Client: The target is an HTH luxR-type domain-containing protein from Alphaproteobacteria.

Target sequence: MTGDDPLAVDADEEARLRELMRLLRKADAAAGAEEELIGEFRIPRSRIPERHIEGIRTLTKTEAAVLRFLGWGRANADIATLLVISENTVRVHLNNMCRKLELDGVRELNALAGLFFHPLT

Starting binder: SMEELVKQIRKALKKMSKEEKKKLRDLMIDLVLSMSMDEVIKSLKKEIKKYRSGDGSGEYFSKEIYEVLKLAAKLLEAMKQ

The two are predicted to dock like this:
């Protein structure tokens, strides 16, 4: 009866994602990484795990904009307001991105978005 | 507060036509995909200045669109914390 949290990421995977984000931010700052156009994003290739590259290329412009706001740390309600769409539409985009990137849920998507777009400088 | 800014944006959006909302949506998507958050804020402020100056740049947004752009810039600045 304690609820299953459908957005939960197991502690081991969460720790691995957190450590990966830390290392990538450090390497990016040190190396002056060169940006590439991948799908709708101009982003250092090193920020995107290889297994997600093809999925990233399939994102629509709206999905890409939602993902960028997630990486800037925005809640769904703020994203909806700033992109002039409903909160339900935001959730649909989040679910579509989880499917395209083969993620277990939005918590993983948030972690990846942070990896891609969290301001490092 | 950010909650108050969001409420103000929603109130302003209620006054806008479907066509105005679409223009605003397309603008925000293009800006977010093309720029860092700092650059988006700077571009929004630049658009607001054009409206206030009234210098006849040739293209007009409605008063409602400029109100939302002002509030969006404030919301994005608050988000940088």
């Amino acid at each position: 009866m304690t609820g299953d949290d459908p957005l939960a990421v197991d502690a081991d995977e969460e720790a691995r994602l957190r450590e990966l984000m830390r290392l990538l931010r450090k390497a990016d700052a040190a190396a002056g990484a060169e940006e590439e156009l991948i799908g709708e994003f101009r982003i250092p290739r090193s920020r995107i795990p290889e297994r997600h590259i093809e999925g990233i290329r399939t994102l629509t412009k709206t999905e890409a904009a939602v993902l960028r706001f997630l990486g800037w740390g925005r809640a769904n309600a703020d994203i909806a307001t700033l992109l002039v769409i409903s909160e339900n539409t935001v959730r649909v985009h989040l679910n579509n991105m989880c499917r395209k990137l083969e993620l277990d849920g939005v918590r993983e998507l948030n972690a990846l978005a942070g990896l891609f777009f969290h301001p490092l400088t | 507060s950010m909650e108050e800014l969001v409420k103000q944006i929603r109130k302003a959006l209620k006054k806008m036509s479907k066509e105005e909302k679409k223009k605003l949506r397309d603008l925000m998507i293009d800006l977010v995909l093309s720029m860092s958050m700092d650059e988006v804020i700077k571009s929004l402020k630049k658009e607001i200045k054009k409206y206030r100056s009234g210098d006849g740049s040739g293209e007009y947004f409605s008063k409602e669109i400029y109100e939302v752009l002002k509030l969006a810039a404030k919301l994005l600045e608050a988000m940088k914390q």

Consultant: All structures and binding outcomes here are computer predictions, not measurements.

Client: What does V32->L do in the binder's helix 2?

Consultant: It is predicted to diminish binding. Valine nestles among the target's A65, R68, F69 and W72. Leucine keeps the aromatic pair and a backbone hydrogen bond to R68, but loses packing against A65 and R68, suggesting a poorer fit.

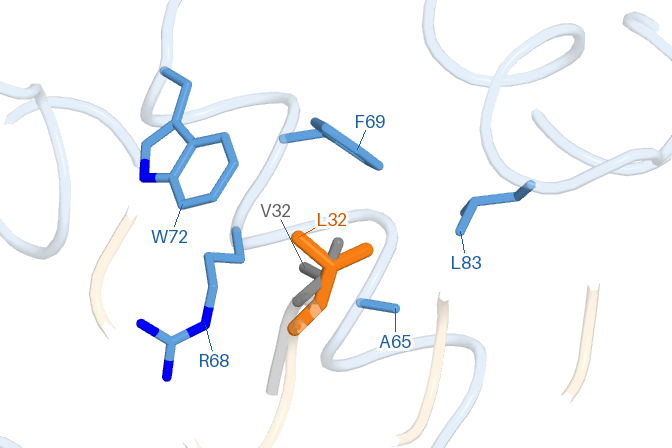
V32->L near target A65, R68, F69 and W72, with the old side chain gray, the new one orange and target residues blue. Only one of the repeated predictions is pictured each time, with dashes for its possible hydrogen bonds; a bond that most other predictions lack is treated as absent in the text.

Client: And L24->V, in the same helix?

Consultant: Expected affinity is about the same. Either hydrophobic side chain reaches the target's V84, so L24 stays.

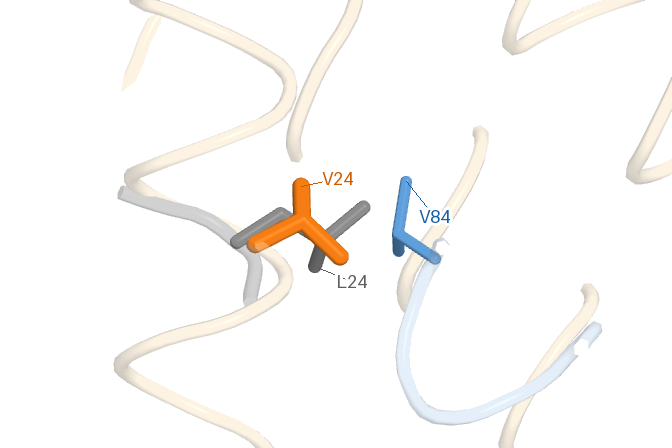
L24->V beside target V84.

Client: What about V6->I in helix 1?

Consultant: That is predicted to boost binding, and joins the best design so far. Valine touches the target's T81; the longer isoleucine meets R74, D78 and L82. The binder shifts and its R10 gains a salt bridge to target D78, which may outweigh the packing lost elsewhere.

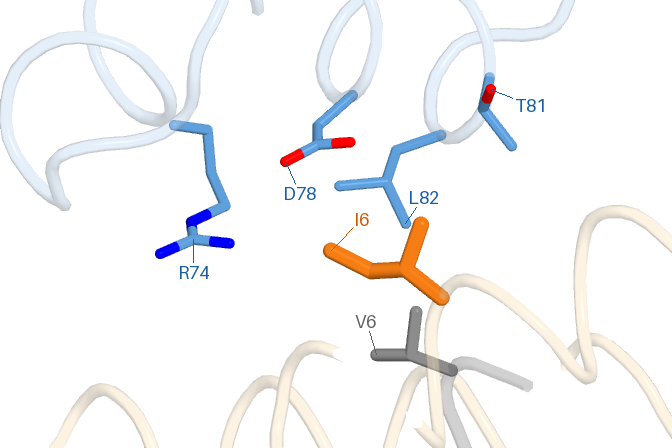
V6->I with target R74, D78, T81 and L82.

Client: How does L33->P fare, near the end of helix 2?

Consultant: It is computed to be favorable and is carried forward. Proline gives up leucine's contacts with target E40 and K61, keeps A64 and A65, and hydrogen-bonds to R68 through its backbone. In the shifted pose, binder D30 forms a salt bridge with target K61, so the compact ring may allow better seating.

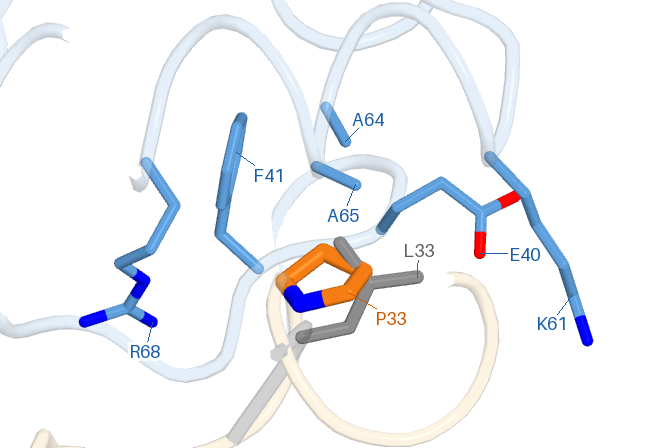
L33->P near target E40, K61, A64, A65 and R68.

Client: What happens with R10->H + M35->F + S36->A?

Consultant: Predicted binding diminishes sharply. Histidine keeps the hydrogen bond to target T81 but loses the D78 salt bridge, as suits a shorter, mostly uncharged side chain. In the binder's loop, F35 loses the backbone hydrogen bond to target R68, while position 36 stays marginal. Either loss could matter.

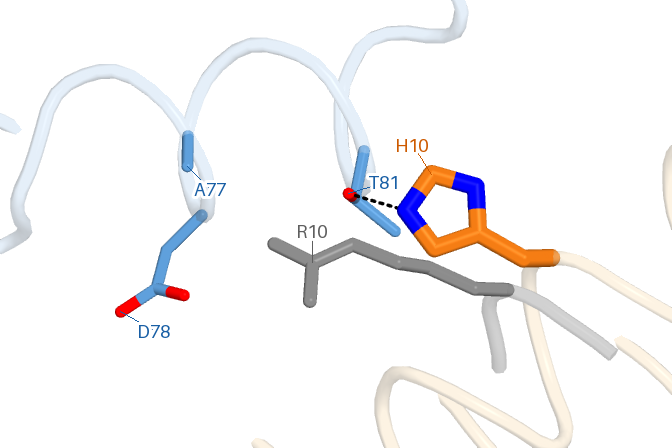
R10->H near target D78 and T81.

Client: And R25->V + V32->E + L75->W?

Consultant: This is computed to be highly unfavorable, with no reliable pose. It removes the arginine that hydrogen-bonds to the backbone of target V84, puts charge at a largely hydrophobic site, and enlarges helix 4's contact with target L82. Any of these could be responsible.

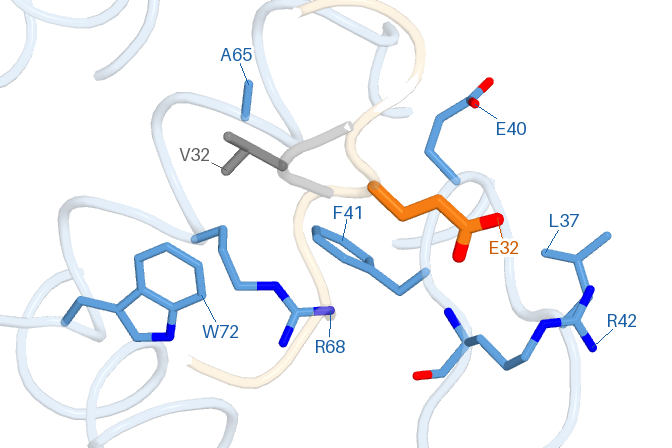
V32->E overlaid on the earlier pose, near target A65, R68 and W72.

Client: What about L13->M + L24->F + S36->A?

Consultant: Binding is predicted to hold steady, and none is kept. M13, in helix 1, still covers target T81 and V84, F24 still meets V84, and A36 only grazes R68 and W72. The V84 patch seems to accept several hydrophobic shapes.

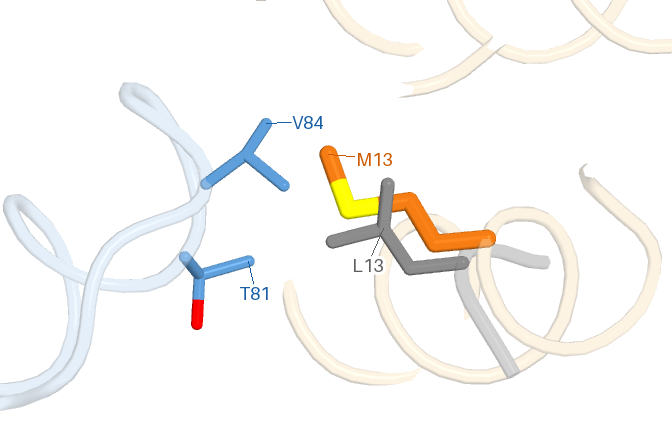
L13->M beside target T81 and V84.

Client: How about I6->L + L13->F + V32->I?

Consultant: Together they are expected to reduce affinity greatly. The pose moves, yet F13 and I32 keep their predecessors' partners, and L6 adds target T81 to its D78 contact. The contacts don't explain the drop.

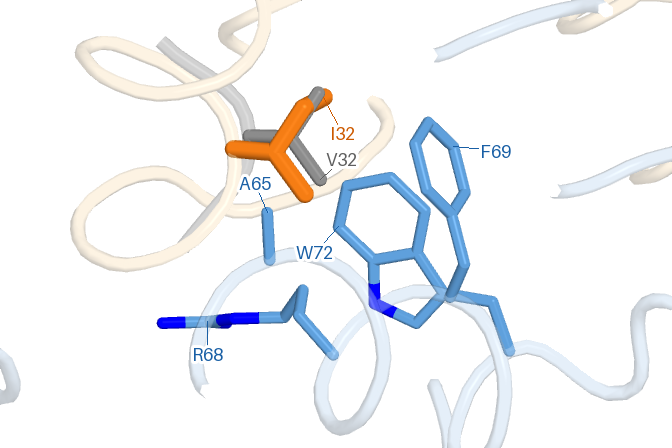
V32->I among target A65, R68, F69 and W72.

Client: And L13->F + L75->M + K80->F?

Consultant: The set is predicted to diminish binding markedly. F13 and M75 retain the old partners, F80 at the end of helix 4 reaches target P119, and the binder shifts. Both trials containing F13 fare poorly, so its bulky ring is a suspect, though never tested alone.

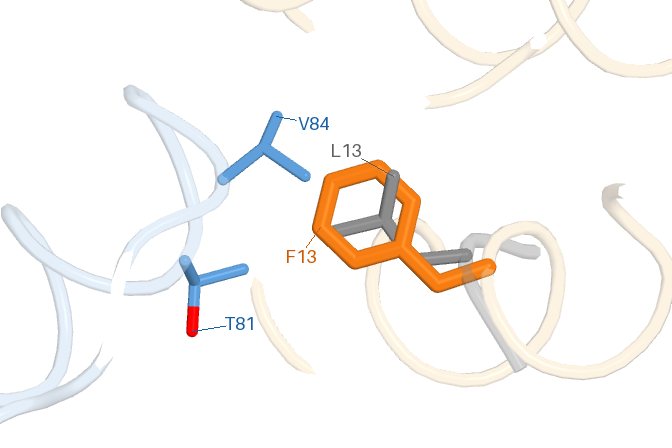
L13->F against target T81 and V84.

Client: What does K49->E do in helix 3?

Consultant: It is computed to be neutral and isn't kept. Neither residue steadily touches the target, which probably explains why reversing the charge matters little.

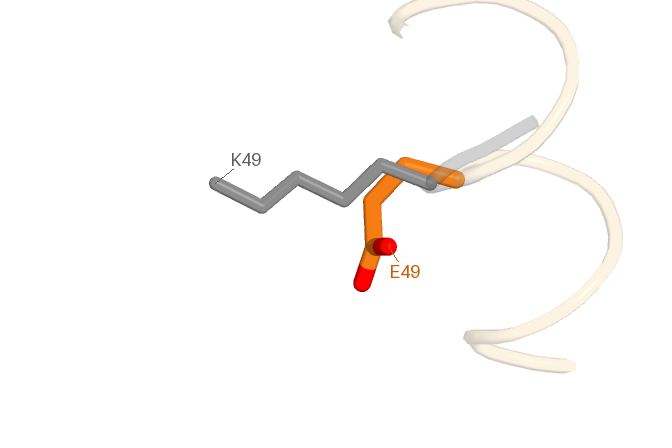
K49->E, with no target residue close enough to show.

Client: And K80->R?

Consultant: Expected affinity hardly changes, so K80 stays. Lysine has no stable partner, and the similarly charged arginine merely brushes target T121.

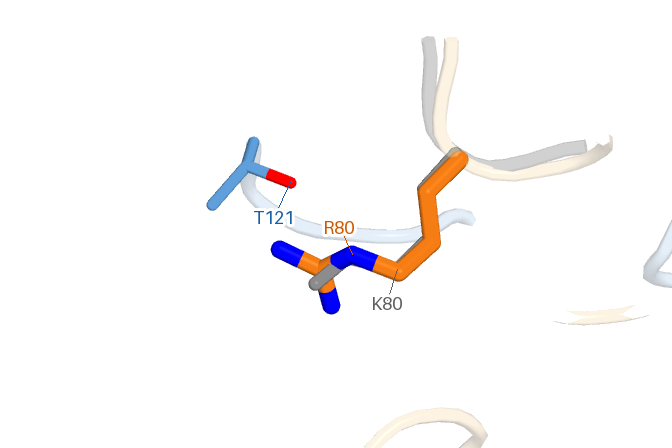
K80->R near target T121.

Client: What comes of M37->L + D38->P + E47->I, all in helix 3?

Consultant: They are expected to enhance affinity, and all three enter the best design so far. L37 rests on target W72 and P119 as methionine does, while positions 38 and 47 lack steady contacts before and after. Binder E39 gains a salt bridge to target R42. Proline may settle the helix's start, but no single mutation can take credit.

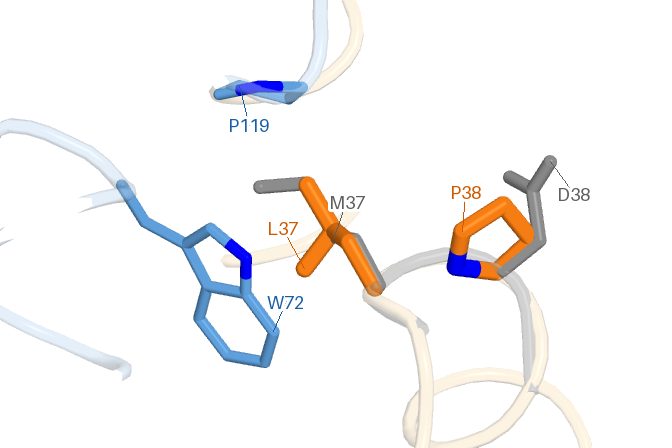
M37->L and D38->P near target W72 and P119.

Client: How does V32->L do on this background?

Consultant: It is computed to be unfavorable. Leucine keeps target A65, F69 and W72, but trades packing on R68 for a backbone hydrogen bond. Both single-mutation trials lose that packing, suggesting valine's compact shape suits the site better.

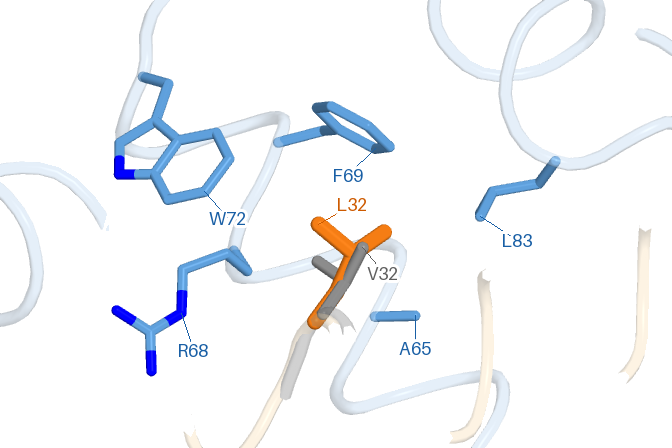
V32->L among target A65, R68, F69 and W72.

Client: And M2->N + V32->L + A73->G?

Consultant: A large reduction in affinity is expected. L32 makes the same trade, and the salt bridge from binder D30 to target K61 disappears. Position 2 only grazes target R74 either way. Position 73 has no steady target contact, but glycine could loosen helix 4.

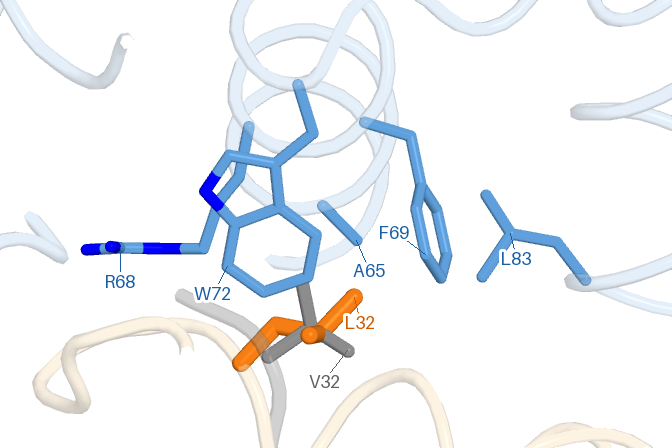
V32->L with target A65, R68, F69 and W72.

Client: What about K23->F in helix 2?

Consultant: That is predicted to diminish binding. Lysine has no steady partner, whereas phenylalanine reaches target L17. Meanwhile binder L24 loses target V84, so the new hydrophobic contact may come at the expense of a more useful one.

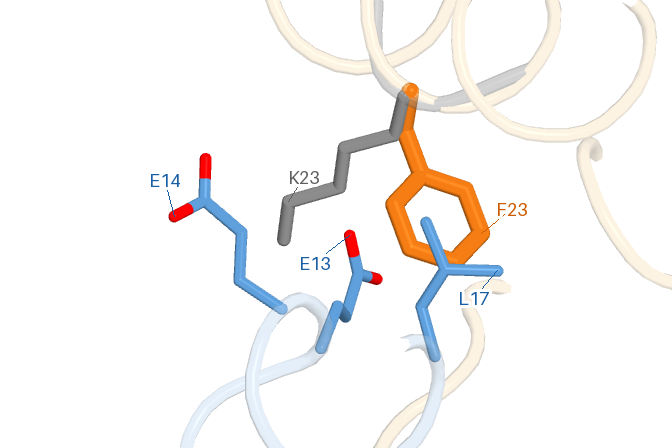
K23->F near target E13, E14 and L17.

Client: And nearby K21->Q?

Consultant: Predicted binding is essentially unchanged, and K21 stays. Both side chains lie against target V84, suggesting that reach matters more than charge.

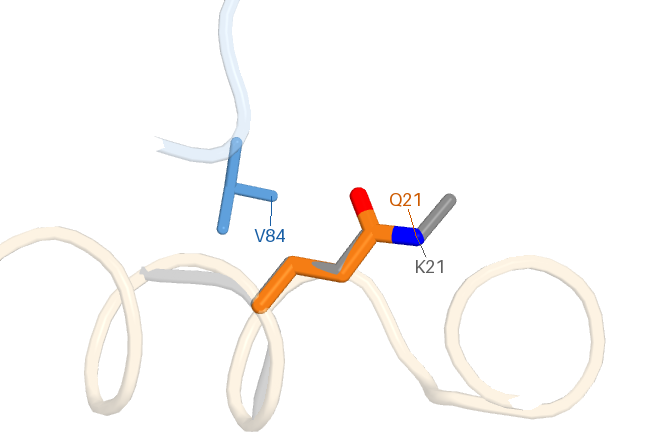
K21->Q beside target V84.

Client: What does V40->D do in helix 3?

Consultant: It is computed to be strongly unfavorable. Valine just skims target W72, and aspartate just skims target M21. The pose shifts, separating binder V32 from target W72 and binder E39 from target R42. Charge here may disturb the binder's own packing.

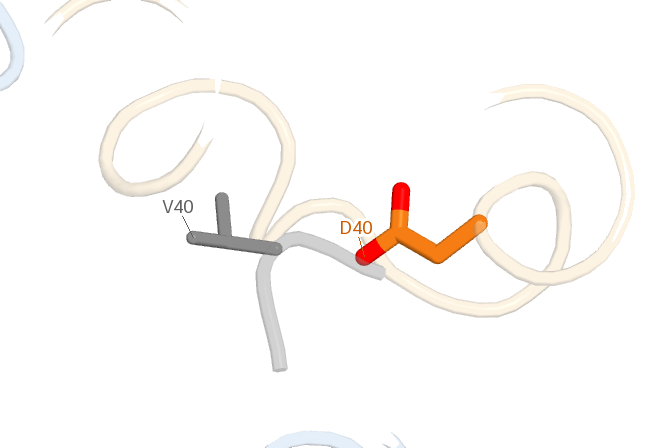
V40->D, with no target residue close enough to show.

Client: How about L13->M + K21->S + S34->D?

Consultant: These are expected to reduce affinity. M13 keeps target T81 but loses V84, which the short S21 scarcely reaches. Position 34, previously marginal at the end of helix 2, gains a salt bridge to the target's R25. That apparently fails to offset the thinner cover on V84.

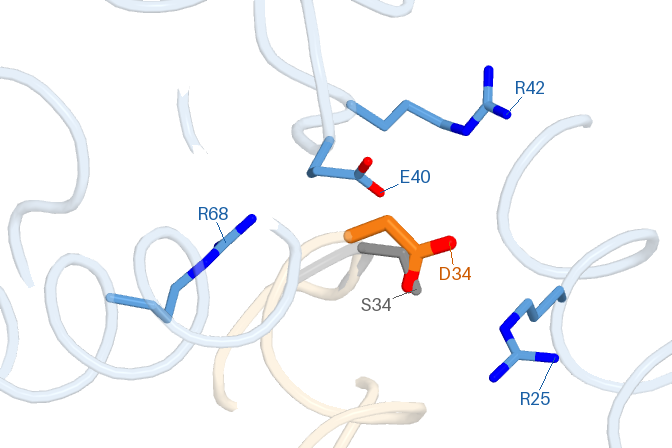
S34->D near target R25, E40, R42 and R68.

Client: And V32->L + Y60->N + I65->D?

Consultant: The combination is predicted to diminish binding severely, leaving no trustworthy pose. Binder Y60, in a loop, and I65, in helix 4, have no steady target contacts. Making them small and polar may undermine the fold, on top of leucine's apparently poorer fit at 32.

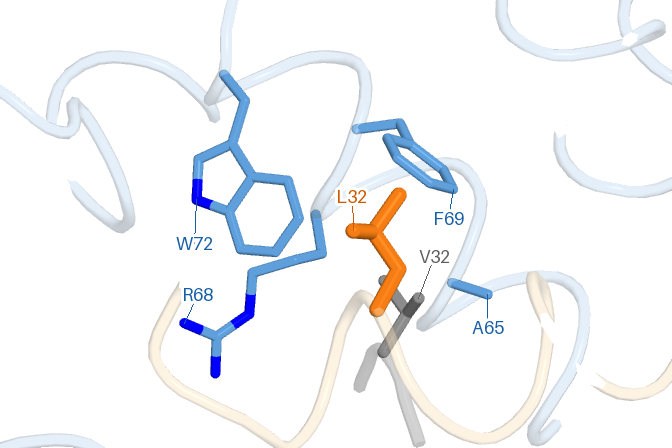
V32->L overlaid on the earlier pose, near target A65, R68, F69 and W72.

Client: Which design comes out best overall?

Consultant: The one carrying V6->I + L33->P + M37->L + D38->P + E47->I. It is predicted to bind far better than the start, with a confidently modelled interface.

Its sequence: SMEELIKQIRKALKKMSKEEKKKLRDLMIDLVPSMSLPEVIKSLKKIIKKYRSGDGSGEYFSKEIYEVLKLAAKLLEAMKQ

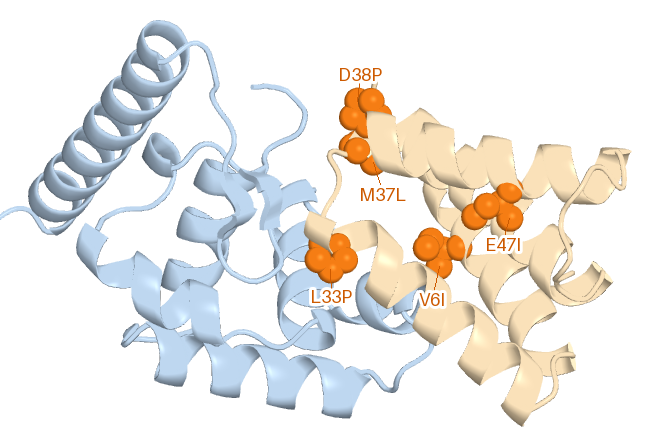
The whole complex, with the target pale blue, the binder pale orange and side chains that differ from the start as orange spheres.

Client: So what does this target want from a binder?

Consultant: The predictions favor compact residues against the target's A64 to W72 stretch: valine at binder position 32 and proline at 33, with nearby backbone hydrogen bonds to target R68 and hydrophobic L37 and M79 on target W72.

Along the target's D78 to I85, they favor isoleucine at binder position 6 and hydrophobic cover from I9, L13, L24 and L75. Position 21 seems to need enough length to reach target V84, whose backbone binder R25 hydrogen-bonds. The best design also has three salt bridges: binder R10, D30 and E39 to target D78, K61 and R42, respectively.

The predictions argue against leucine at 32, phenylalanine at 23 and aspartate at 40. Less certainly, since these come only in combinations, they discourage phenylalanine at 13, replacing R10 or R25, and polar substitutions at binder positions 60 and 65.